# Designing a nanobody against a DUF1425 domain-containing protein

The target is a bacterial protein containing a DUF1425 domain, and the sequence used may be just one domain of it.

Target sequence: MKSVTVAFFALLLIFGCADKMSVKVVDNSIEGDIKVLSVNERIQEGGDLKEIQLHGENQTDAYIKLRYRVEWKDKDGFSVESLQSSWRELPVYKNADFNIRLIAPSPKAVKYMIFINK

Starting nanobody: QVQLQESGGGLVQAGGSLRLSCTYSGQTSGINIFGWFRQAPGKERETVATINIFFKLTQYADAVKGRFTISRDNAKDTVYLEMNSLKPEDTAVYYCASSSWFTLGGDFDNWGQGTQVTVSS

Structure prediction before any mutation:
């Protein structure tokens, strides 16, 4: 079960105002353990690829082996395939900072979601 | 679809304060990030502030750091932009936007109509 992908649950509200939908993005395995300090974007120097830097911190007194993956989308919301969609591991010592650097797989990849769990 | 409506714009003197509100409705449960953007006449639209609900992270353009604050009130379905120490260069139309995906560069999914903020000398 360690490889279970963090599931983003869509909670459909079924009552008179059915147009309102509640979606909880939940990964309780790292809630309170990890703090995201910043997420920065730029276009790489000399190119047209988006670069993302996520800076975070292990908030615990314990070693954590993080797992992360990224899904990229174009401006219209269509998936842009990349190897970044597979889980990767990042060991983080107690109370240590970490950085995740991501390069868009193509210039059309302008939207993203970063998934992090243990 | 998500509906966004800005309010609270107006005329204010330099050094003054203003709070913008963005009320959201519709299919809002999938929203992960809200942003405030602004566009002055003859300039490109620029990011002012973002709030990432998933990471619980707020971020600001350098030009507004320390003066502006983005916040969200879940009970009122509203995102705010508190603007203090306003300068004439803050004069612009301010837009609220939302996205189901992370982005900081203006490719947000849904946009409000904008509210004018004018800062006089």
């Amino acid at each position: 079960m360690k490889s279970v992908t963090v599931a983003f649950f869509a909670l459909l509200l079924i009552f008179g105002c059915a147009d309102k939908m509640s979606v909880k993005v939940v990964d309780n395995s790292i809630e309170g353990d990890i703090k995201v300090l910043s997420v920065n974007e730029r276009i790489q120097e000399g190119g047209d690829l988006k670069e993302i830097q996520l800076h975070g911190e292990n908030q615990t007194d314990a070693y954590i082996k993080l797992r992360y993956r990224v899904e990229w989308k174009d401006k219209d919301g269509f998936s842009v395939e990349s190897l970044q969609s597979s889980w990767r591991e990042l060991p983080v010592y107690k109370n240590a900072d970490f950085n995740i650097r991501l390069i868009a797989p193509s210039p059309k990849a302008v939207k993203y979601m970063i998934f992090i769990n243990k | 679809q998500v509906q966004l409506q800005e309010s609270g714009g107006g005329l204010v003197q330099a050094g003054g304060s203003l709070r913008l509100s963005c009320t959201y409705s519709g299919q809002t449960s999938g929203i992960n990030i809200f942003g405030w953007f602004r566009q002055a006449p003859g300039k490109e639209r620029e990011t002012v502030a973002t709030i990432n609900i998933f990471f619980k992270l707020t971020q600001y353009a350098d030009a507004v750091k320390g003066r502006f604050t983005i916040s969200r009130d879940n009970a009122k379905d509203t995102v705010y932009l508190e603007m203090n120490s306003l300068k004439p260069e803050d004069t612009a139309v301010y837009y609220c936007a939302s996205s189901s995906w992370f982005t900081l560069g203006g490719d947000f999914d849904n946009w409000g109509q904008g509210t004018q903020v004018t800062v006089s000398s």

The site is largely a face of β-strands, including target residues Val36 to Glu41 and Val110 to Ile114, with neighbouring loops. The starting nanobody meets it through CDR2 and CDR3. Numbering is sequential along each chain, without an antibody scheme.

All structures and binding changes here are computed, and none is measured. Each design is built from and compared with the incumbent, the best design so far.

## Gly26→Lys, Phe55→Leu and Thr103→Leu

With Gly26→Lys, Phe55→Leu and Thr103→Leu, predicted binding is weaker. In the incumbent, CDR2's Phe55 rests on target Val36, Val39, Leu54 and Ile116, while Gly26 and Thr103 make little contact. The new design has no reliable pose, and the blame cannot be divided among its swaps.

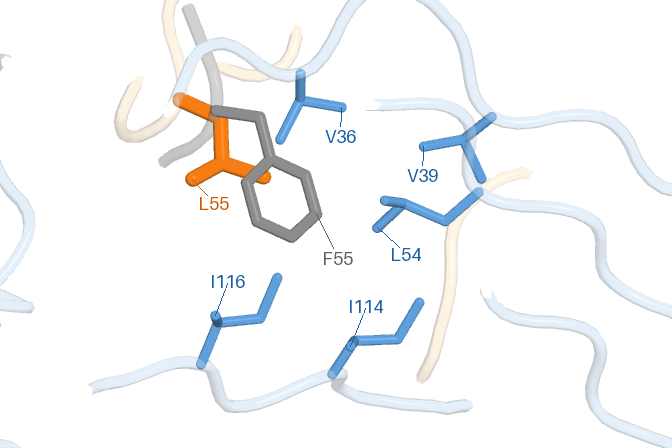
Phe55→Leu overlaid on the earlier pose near target Val36, Val39 and Leu54, with the old side chain gray, the new one orange and target residues blue. Each close-up shows one of several predicted models, with close polar atoms joined by dashes; the description keeps to bonds found in a majority of the models.

## Leu57→Thr

Leu57→Thr in CDR2 is predicted to be damaging. The leucine lies against target Ser38 and Val39, and with threonine the placement becomes uncertain. A shorter, more polar side chain may cover this strand less well.

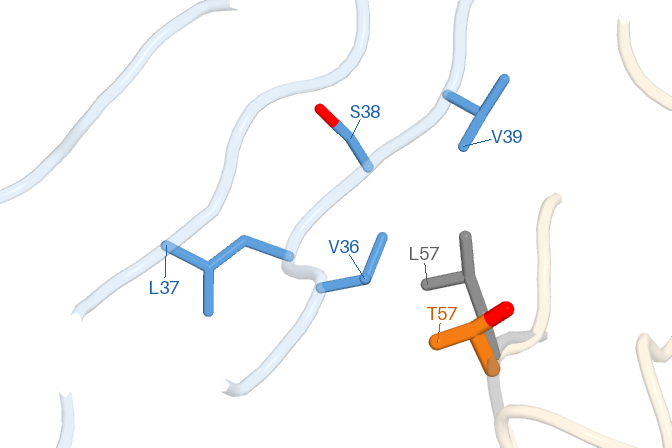
Leu57→Thr overlaid on the earlier pose beside target Val36 to Val39.

## Phe54→Ser, Phe102→Trp and Gly105→Asp

Predicted binding is much stronger with Phe54→Ser, Phe102→Trp and Gly105→Asp, and this design becomes the incumbent. Phe54 lay on target Phe8 and Val25; serine keeps Val25 and hydrogen-bonds to the backbone of target Val23.

In CDR3, Trp102 retains the backbone pairing with target Tyr112, adds a hydrogen bond to that residue, and packs against target Val39 instead of Met113 and Ile114. Where Gly105 only grazed target Glu41, aspartate makes a backbone hydrogen bond to it and a salt bridge with target Lys50, which may offset the closeness of the two acids.

The pose also shifts, extending binder Leu57 onto target Val36 and Leu37, so no single swap can take the credit.

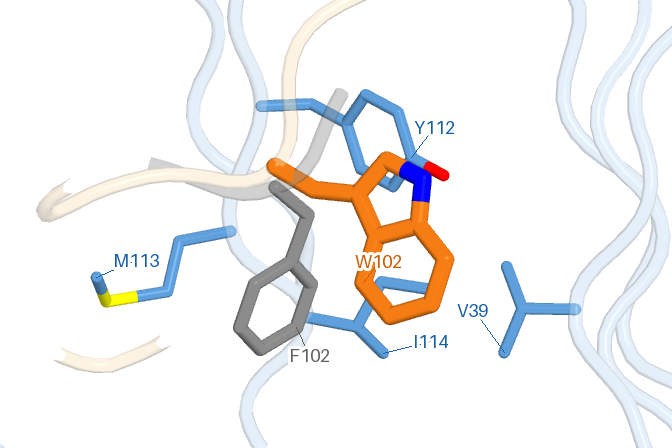
Phe102→Trp with target Val39, Tyr112, Met113 and Ile114.

## Asp109→Val

Asp109→Val in CDR3 is predicted to be highly damaging. Valine cannot replace the aspartate's salt bridge with target Lys111, and no dependable pose emerges. That charge pair probably helps anchor the loop.

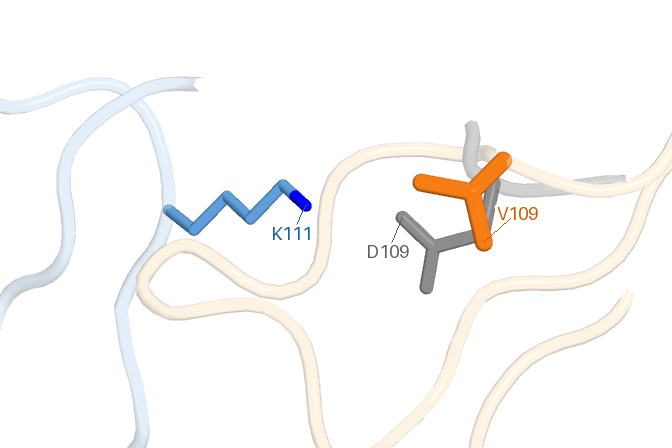
Asp109→Val overlaid on the earlier pose beside target Lys111.

## Thr103→Trp

After Thr103→Trp, predicted binding is much weaker. The threonine sits against target Lys111, whereas the tryptophan design cannot be placed reliably. An indole may be too bulky next to the backbone pairing made by binder Trp102.

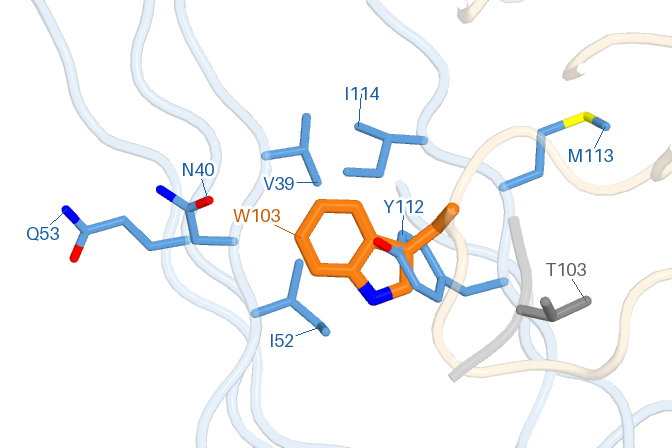
Thr103→Trp overlaid on the earlier pose near target Val39, Asn40, Ile52 and Tyr112.

## Ser54→Gly

Ser54→Gly is predicted to be advantageous and is carried forward. It gives up the hydrogen bond to target Val23 and only brushes target Val25 and Val26. The contacts do not explain the gain, though glycine's backbone freedom might ease the CDR2 turn.

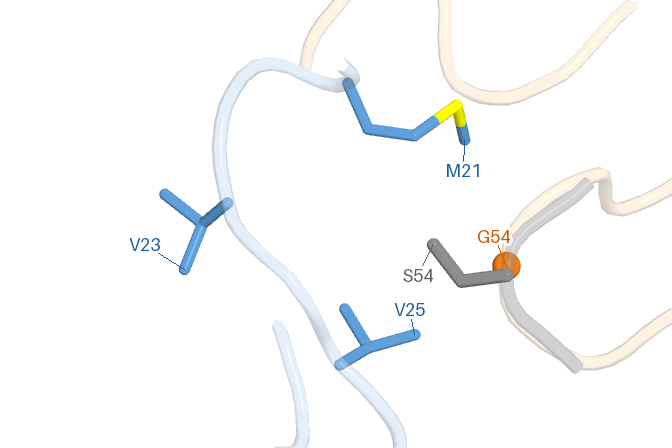
Ser54→Gly with target Met21, Val23 and Val25.

## Leu57→Phe, Thr103→Leu and Asp109→Tyr

Together, Leu57→Phe, Thr103→Leu and Asp109→Tyr make predicted binding far weaker. No clear pose remains. The design replaces a leucine fitted along target Val36 to Val39, enlarges a lightly contacting threonine and removes the acid facing target Lys111. Given the result with Val109, losing that acid could be enough.

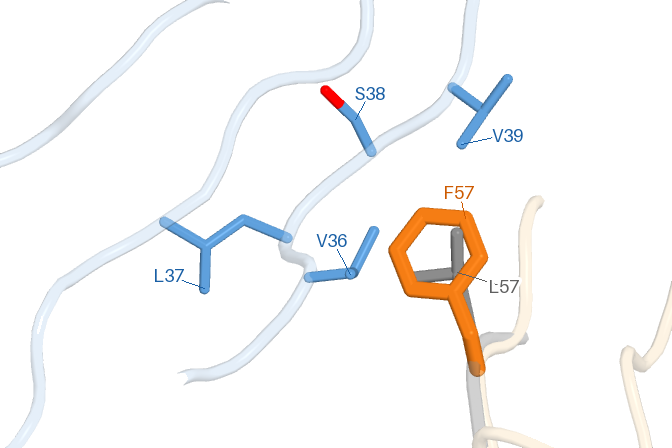
Leu57→Phe overlaid on the earlier pose beside target Val36 to Val39.

## Phe55→Gln

Phe55→Gln is predicted to be severely damaging. The ring now covers target Val25, Val26, Val36, Val39, Leu54, Ile114 and Ile116, and the glutamine design has no trustworthy placement. This hydrophobic patch probably offers an amide little in return for shedding its water.

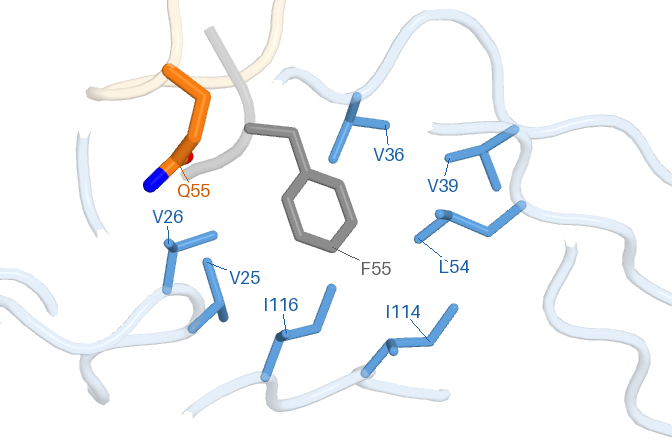
Phe55→Gln overlaid on the earlier pose among target Val25, Val36, Val39 and Ile114.

## Asn32→Leu and Phe55→Val

Asn32→Leu with Phe55→Val gives stronger predicted binding, and both swaps enter the incumbent. In CDR1, Asn32 hardly reached target Met113, while leucine packs against both it and target Val23. Val55 stays hydrophobic but keeps only target Val25 and Val36 from the ring's patch.

Binder Tyr24 and Ile31 also settle on target Met21, and binder Ser29 pairs backbones with target Ser22, although Leu104 leaves target Glu41. The broader grip around CDR1 plausibly outweighs these losses.

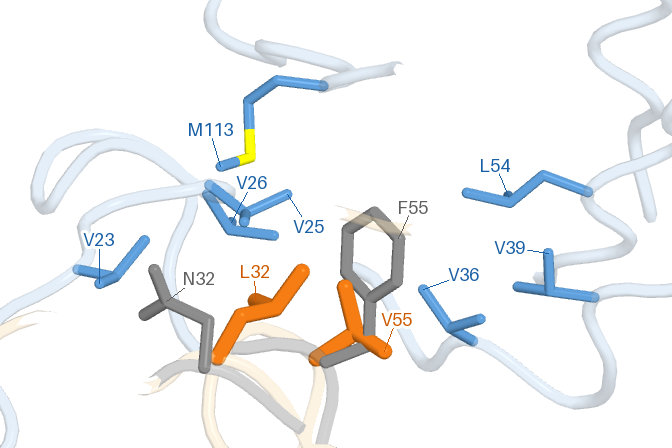
Asn32→Leu and Phe55→Val with target Val23, Val25, Val36 and Met113.

## Ser29→Tyr, Leu32→Trp and Phe34→Leu

Predicted binding is far weaker with Ser29→Tyr, Leu32→Trp and Phe34→Leu. All three alter CDR1 contacts: Ser29 with the backbone of target Ser22, Leu32 with target Val23 and Met113, and Phe34 with target Met21. The resulting pose is uncertain, so crowding by the new rings is only one possible cause.

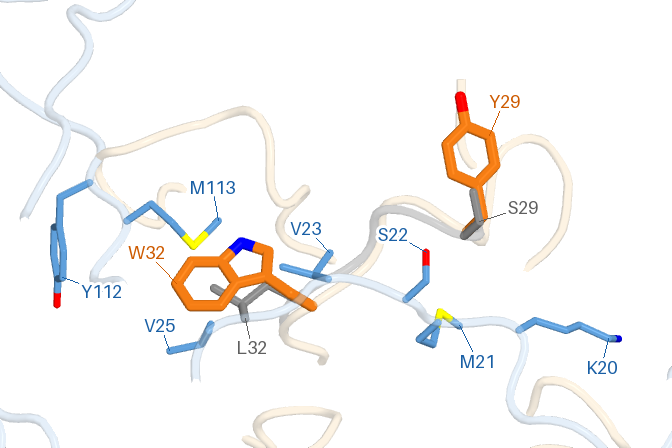
Leu32→Trp and Ser29→Tyr overlaid on the earlier pose near target Met21, Ser22, Val23 and Met113.

## Leu57→Tyr

Leu57→Tyr alone is predicted to be very damaging. The leucine's fit along target Val36 to Val39 gives way to no convincing pose. With threonine and the phenylalanine-containing design also faring poorly, this strand seems to prefer a medium-sized aliphatic side chain.

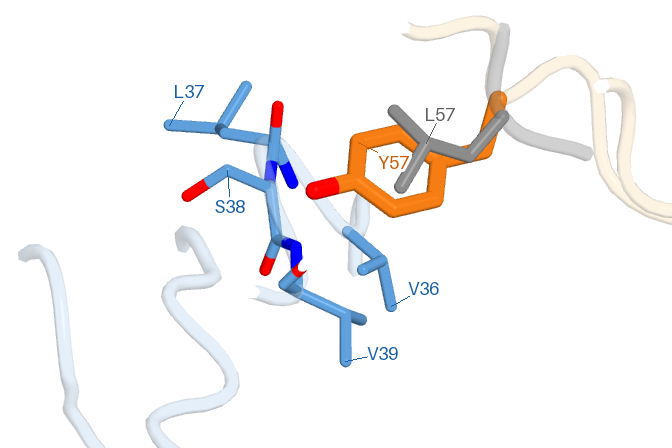
Leu57→Tyr overlaid on the earlier pose beside target Val36 to Val39.

## Leu32→Arg and Gly54→Ser

Leu32→Arg and Gly54→Ser leave predicted binding much weaker. Arginine still touches target Met113 but trades packing on target Val23 for a hydrogen bond to its backbone, and Ser54 regains packing on target Val25. Binder Tyr24, Ser29 and Ile31 lose their hold on target Met21 and Ser22, which new CDR3 contacts with target Glu41 and Lys111 apparently cannot repay. Serine already trailed glycine, so arginine may not be solely responsible.

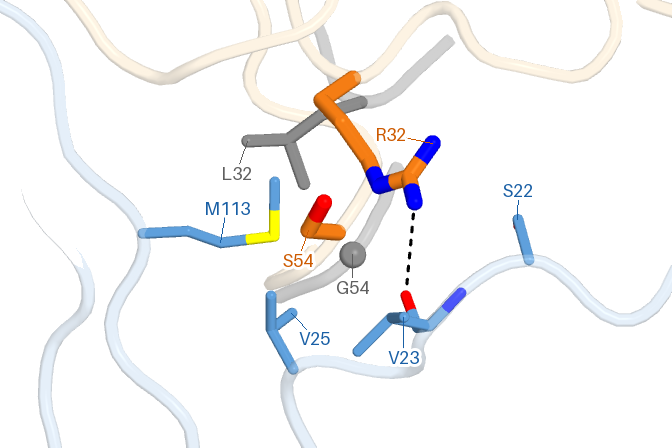
Leu32→Arg and Gly54→Ser with target Ser22, Val23, Val25 and Met113.

## Gly30→Ala, Leu32→Tyr and Phe34→Trp

The combination of Gly30→Ala, Leu32→Tyr and Phe34→Trp is predicted to be strongly damaging. Each enlarges a CDR1 residue: Gly30 skims target Val23, Leu32 sits on it and Met113, and Phe34 meets target Met21. The added bulk may not fit, but there is no reliable pose to show where.

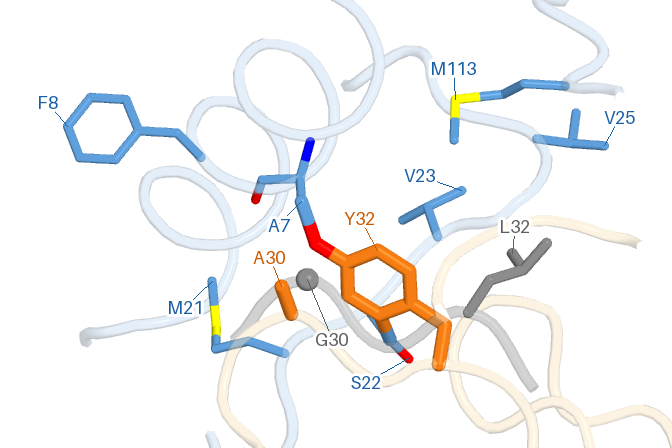
Leu32→Tyr and Gly30→Ala near target Met21, Ser22, Val23 and Met113.

## Ile53→Tyr and Trp102→Tyr

With Ile53→Tyr and Trp102→Tyr, predicted binding is much weaker. In the incumbent, Ile53 touches target Met21, and Trp102 spans target Val25, Val39 and Tyr112 to Ile114. A phenol may cover that surface less fully than an indole, but the placement is unresolved and either swap could be responsible.

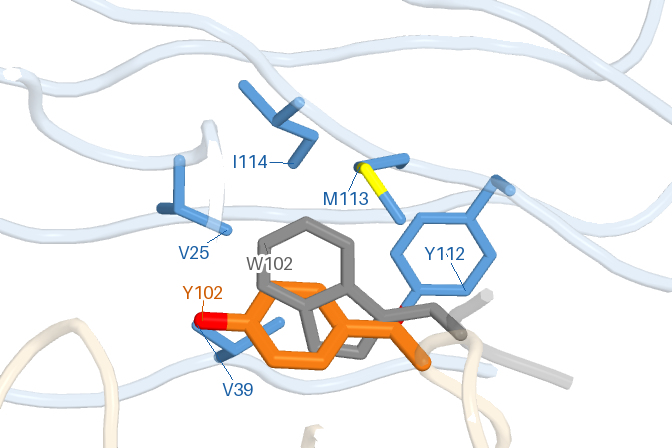
Trp102→Tyr with target Val25, Val39, Tyr112, Met113 and Ile114.

## Leu32→Asn

The reversion Leu32→Asn is predicted to be highly damaging. Asparagine keeps target Met113 but loses target Val23. Binder Val55 also leaves target Val25 and framework Asn74 leaves target Asp19, while Leu104 regains target Glu41. This isolates the leucine's value alongside Val55 and suggests that its hydrophobic packing steadies neighbouring contacts.

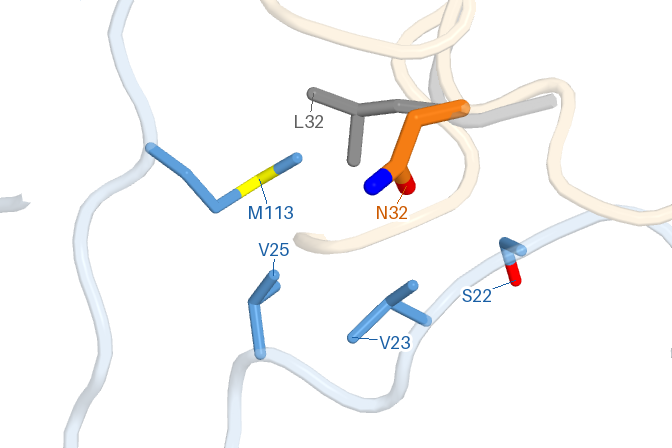
Leu32→Asn with target Ser22, Val23, Val25 and Met113.

## Ser100→Glu and Thr103→Ser

Ser100→Glu with Thr103→Ser is predicted to be tolerated, scarcely differing from the incumbent, which stays. Glu100, like the serine before it, only grazes target Met113. Ser103 turns a faint contact with target Lys111 into a hydrogen bond, and binder Asp107 gains a backbone hydrogen bond to the same lysine. These bonds may be worth little more than the ones to water that they replace.

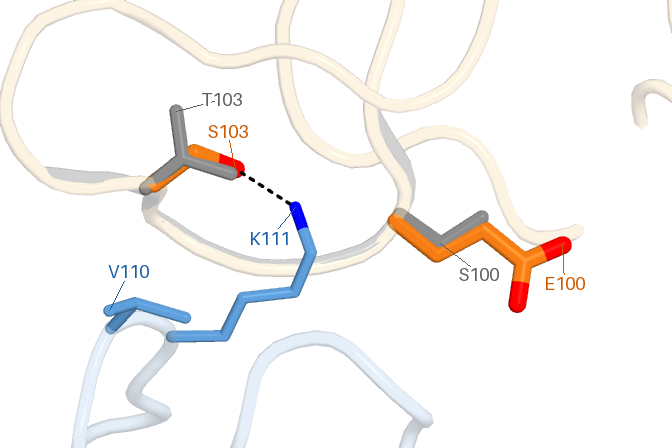
Thr103→Ser and Ser100→Glu with target Val110 and Lys111.

## Gln59→Tyr, Trp101→Lys and Leu104→Ile

Gln59→Tyr, Trp101→Lys and Leu104→Ile make predicted binding far weaker. Gln59 hydrogen-bonds to the backbone of target Val39, and Trp101 lies across target Glu71, Lys73 and Lys111 to Met113. Leu104 packs on target Lys50, Ile52, Val110 and Tyr112 and pairs backbones with Val110. Placing a lysine among target lysines is a plausible problem, but with three swaps and no settled pose the cause stays open.

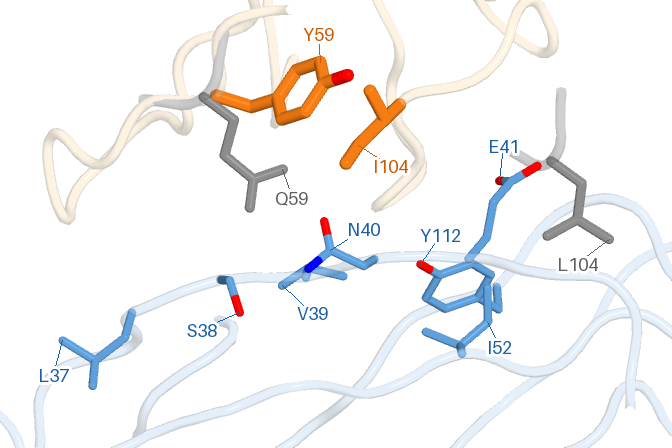
Leu104→Ile and Gln59→Tyr overlaid on the earlier pose near target Val39, Glu41, Ile52 and Tyr112.

## Gly30→Asp

Gly30→Asp is predicted to be tolerated, with essentially no change, and is not carried forward. Both residues make only glancing contact with target Val23, suggesting that this CDR1 position has room for a small side chain but little to offer it.

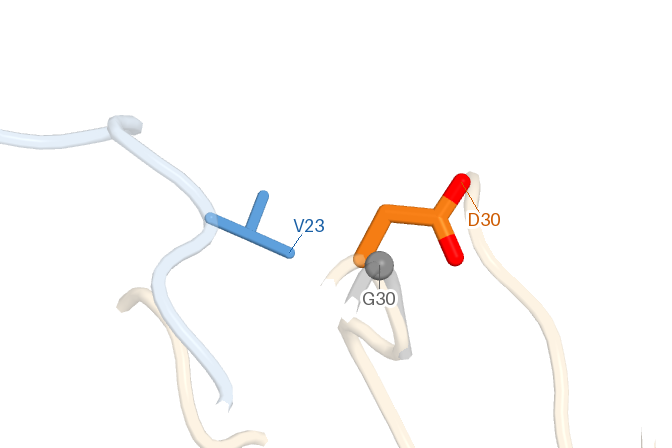
Gly30→Asp beside target Val23.

## Ile31→Val and Trp102→Leu

Predicted binding is much weaker after Ile31→Val and Trp102→Leu, and the pose is poorly defined. Both swaps shrink packed side chains, Ile31 on target Met21 and Trp102 between target Val25, Val39 and Tyr112 to Ile114. Lost hydrophobic coverage is a reasonable inference, though neither swap is tested alone.

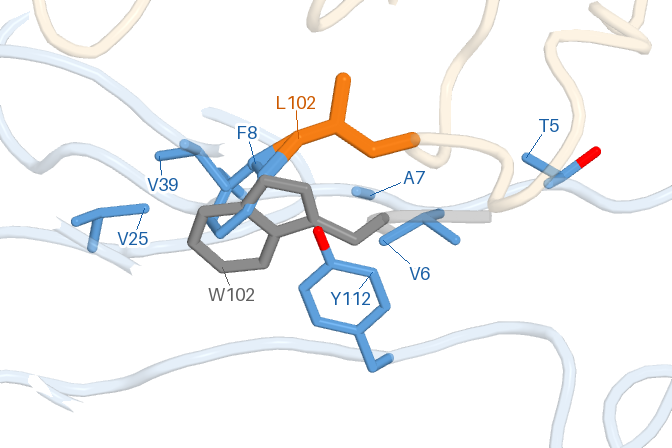
Trp102→Leu with target Phe8, Val25, Val39 and Tyr112.

## What this target wants from a binder

The best design overall carries Asn32→Leu, Phe54→Gly, Phe55→Val, Phe102→Trp and Gly105→Asp. Its predicted binding is much stronger than the starting nanobody's, and its interface is modelled with confidence.

Final nanobody: QVQLQESGGGLVQAGGSLRLSCTYSGQTSGILIFGWFRQAPGKERETVATINIGVKLTQYADAVKGRFTISRDNAKDTVYLEMNSLKPEDTAVYYCASSSWWTLDGDFDNWGQGTQVTVSS

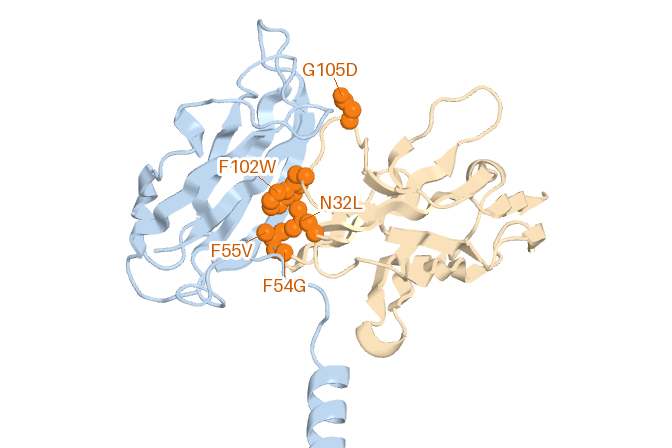
The final complex, with the target pale blue, the binder pale orange and the side chains that differ from the start as orange spheres.

The predictions favor hydrophobic coverage by side chains of the right size. Single swaps support binder Leu32 against target Val23 and Met113, Leu57 along target Val36 to Val39, and glycine over serine at binder position 54. Position 55 appears to need a nonpolar residue, with valine serving alongside Leu32. Binder Tyr24, Ile31, Phe34 and Ile53 surround target Met21.

In CDR3, the favored design has Trp101, Trp102 and Leu104 on the target's Val110 to Ile114 strand, the latter two also pairing backbones with it. Evidence for these side chains comes only from combined swaps.

Among the charges, binder Asp109 facing target Lys111 has the clearest support. Binder Asp105, Lys56, Arg72 and Asp77 form modelled salt bridges with target Lys50, Glu31, Asp19 and Lys20 respectively, though none is tested alone.

The predictions argue against polar residues at binder positions 32 and 55, rings or threonine at 57, bulk at 103, and removing the acid at 109. Positions 30 and 100 accept an acid without evident gain, and extra hydrogen bonds do not by themselves mean stronger predicted binding.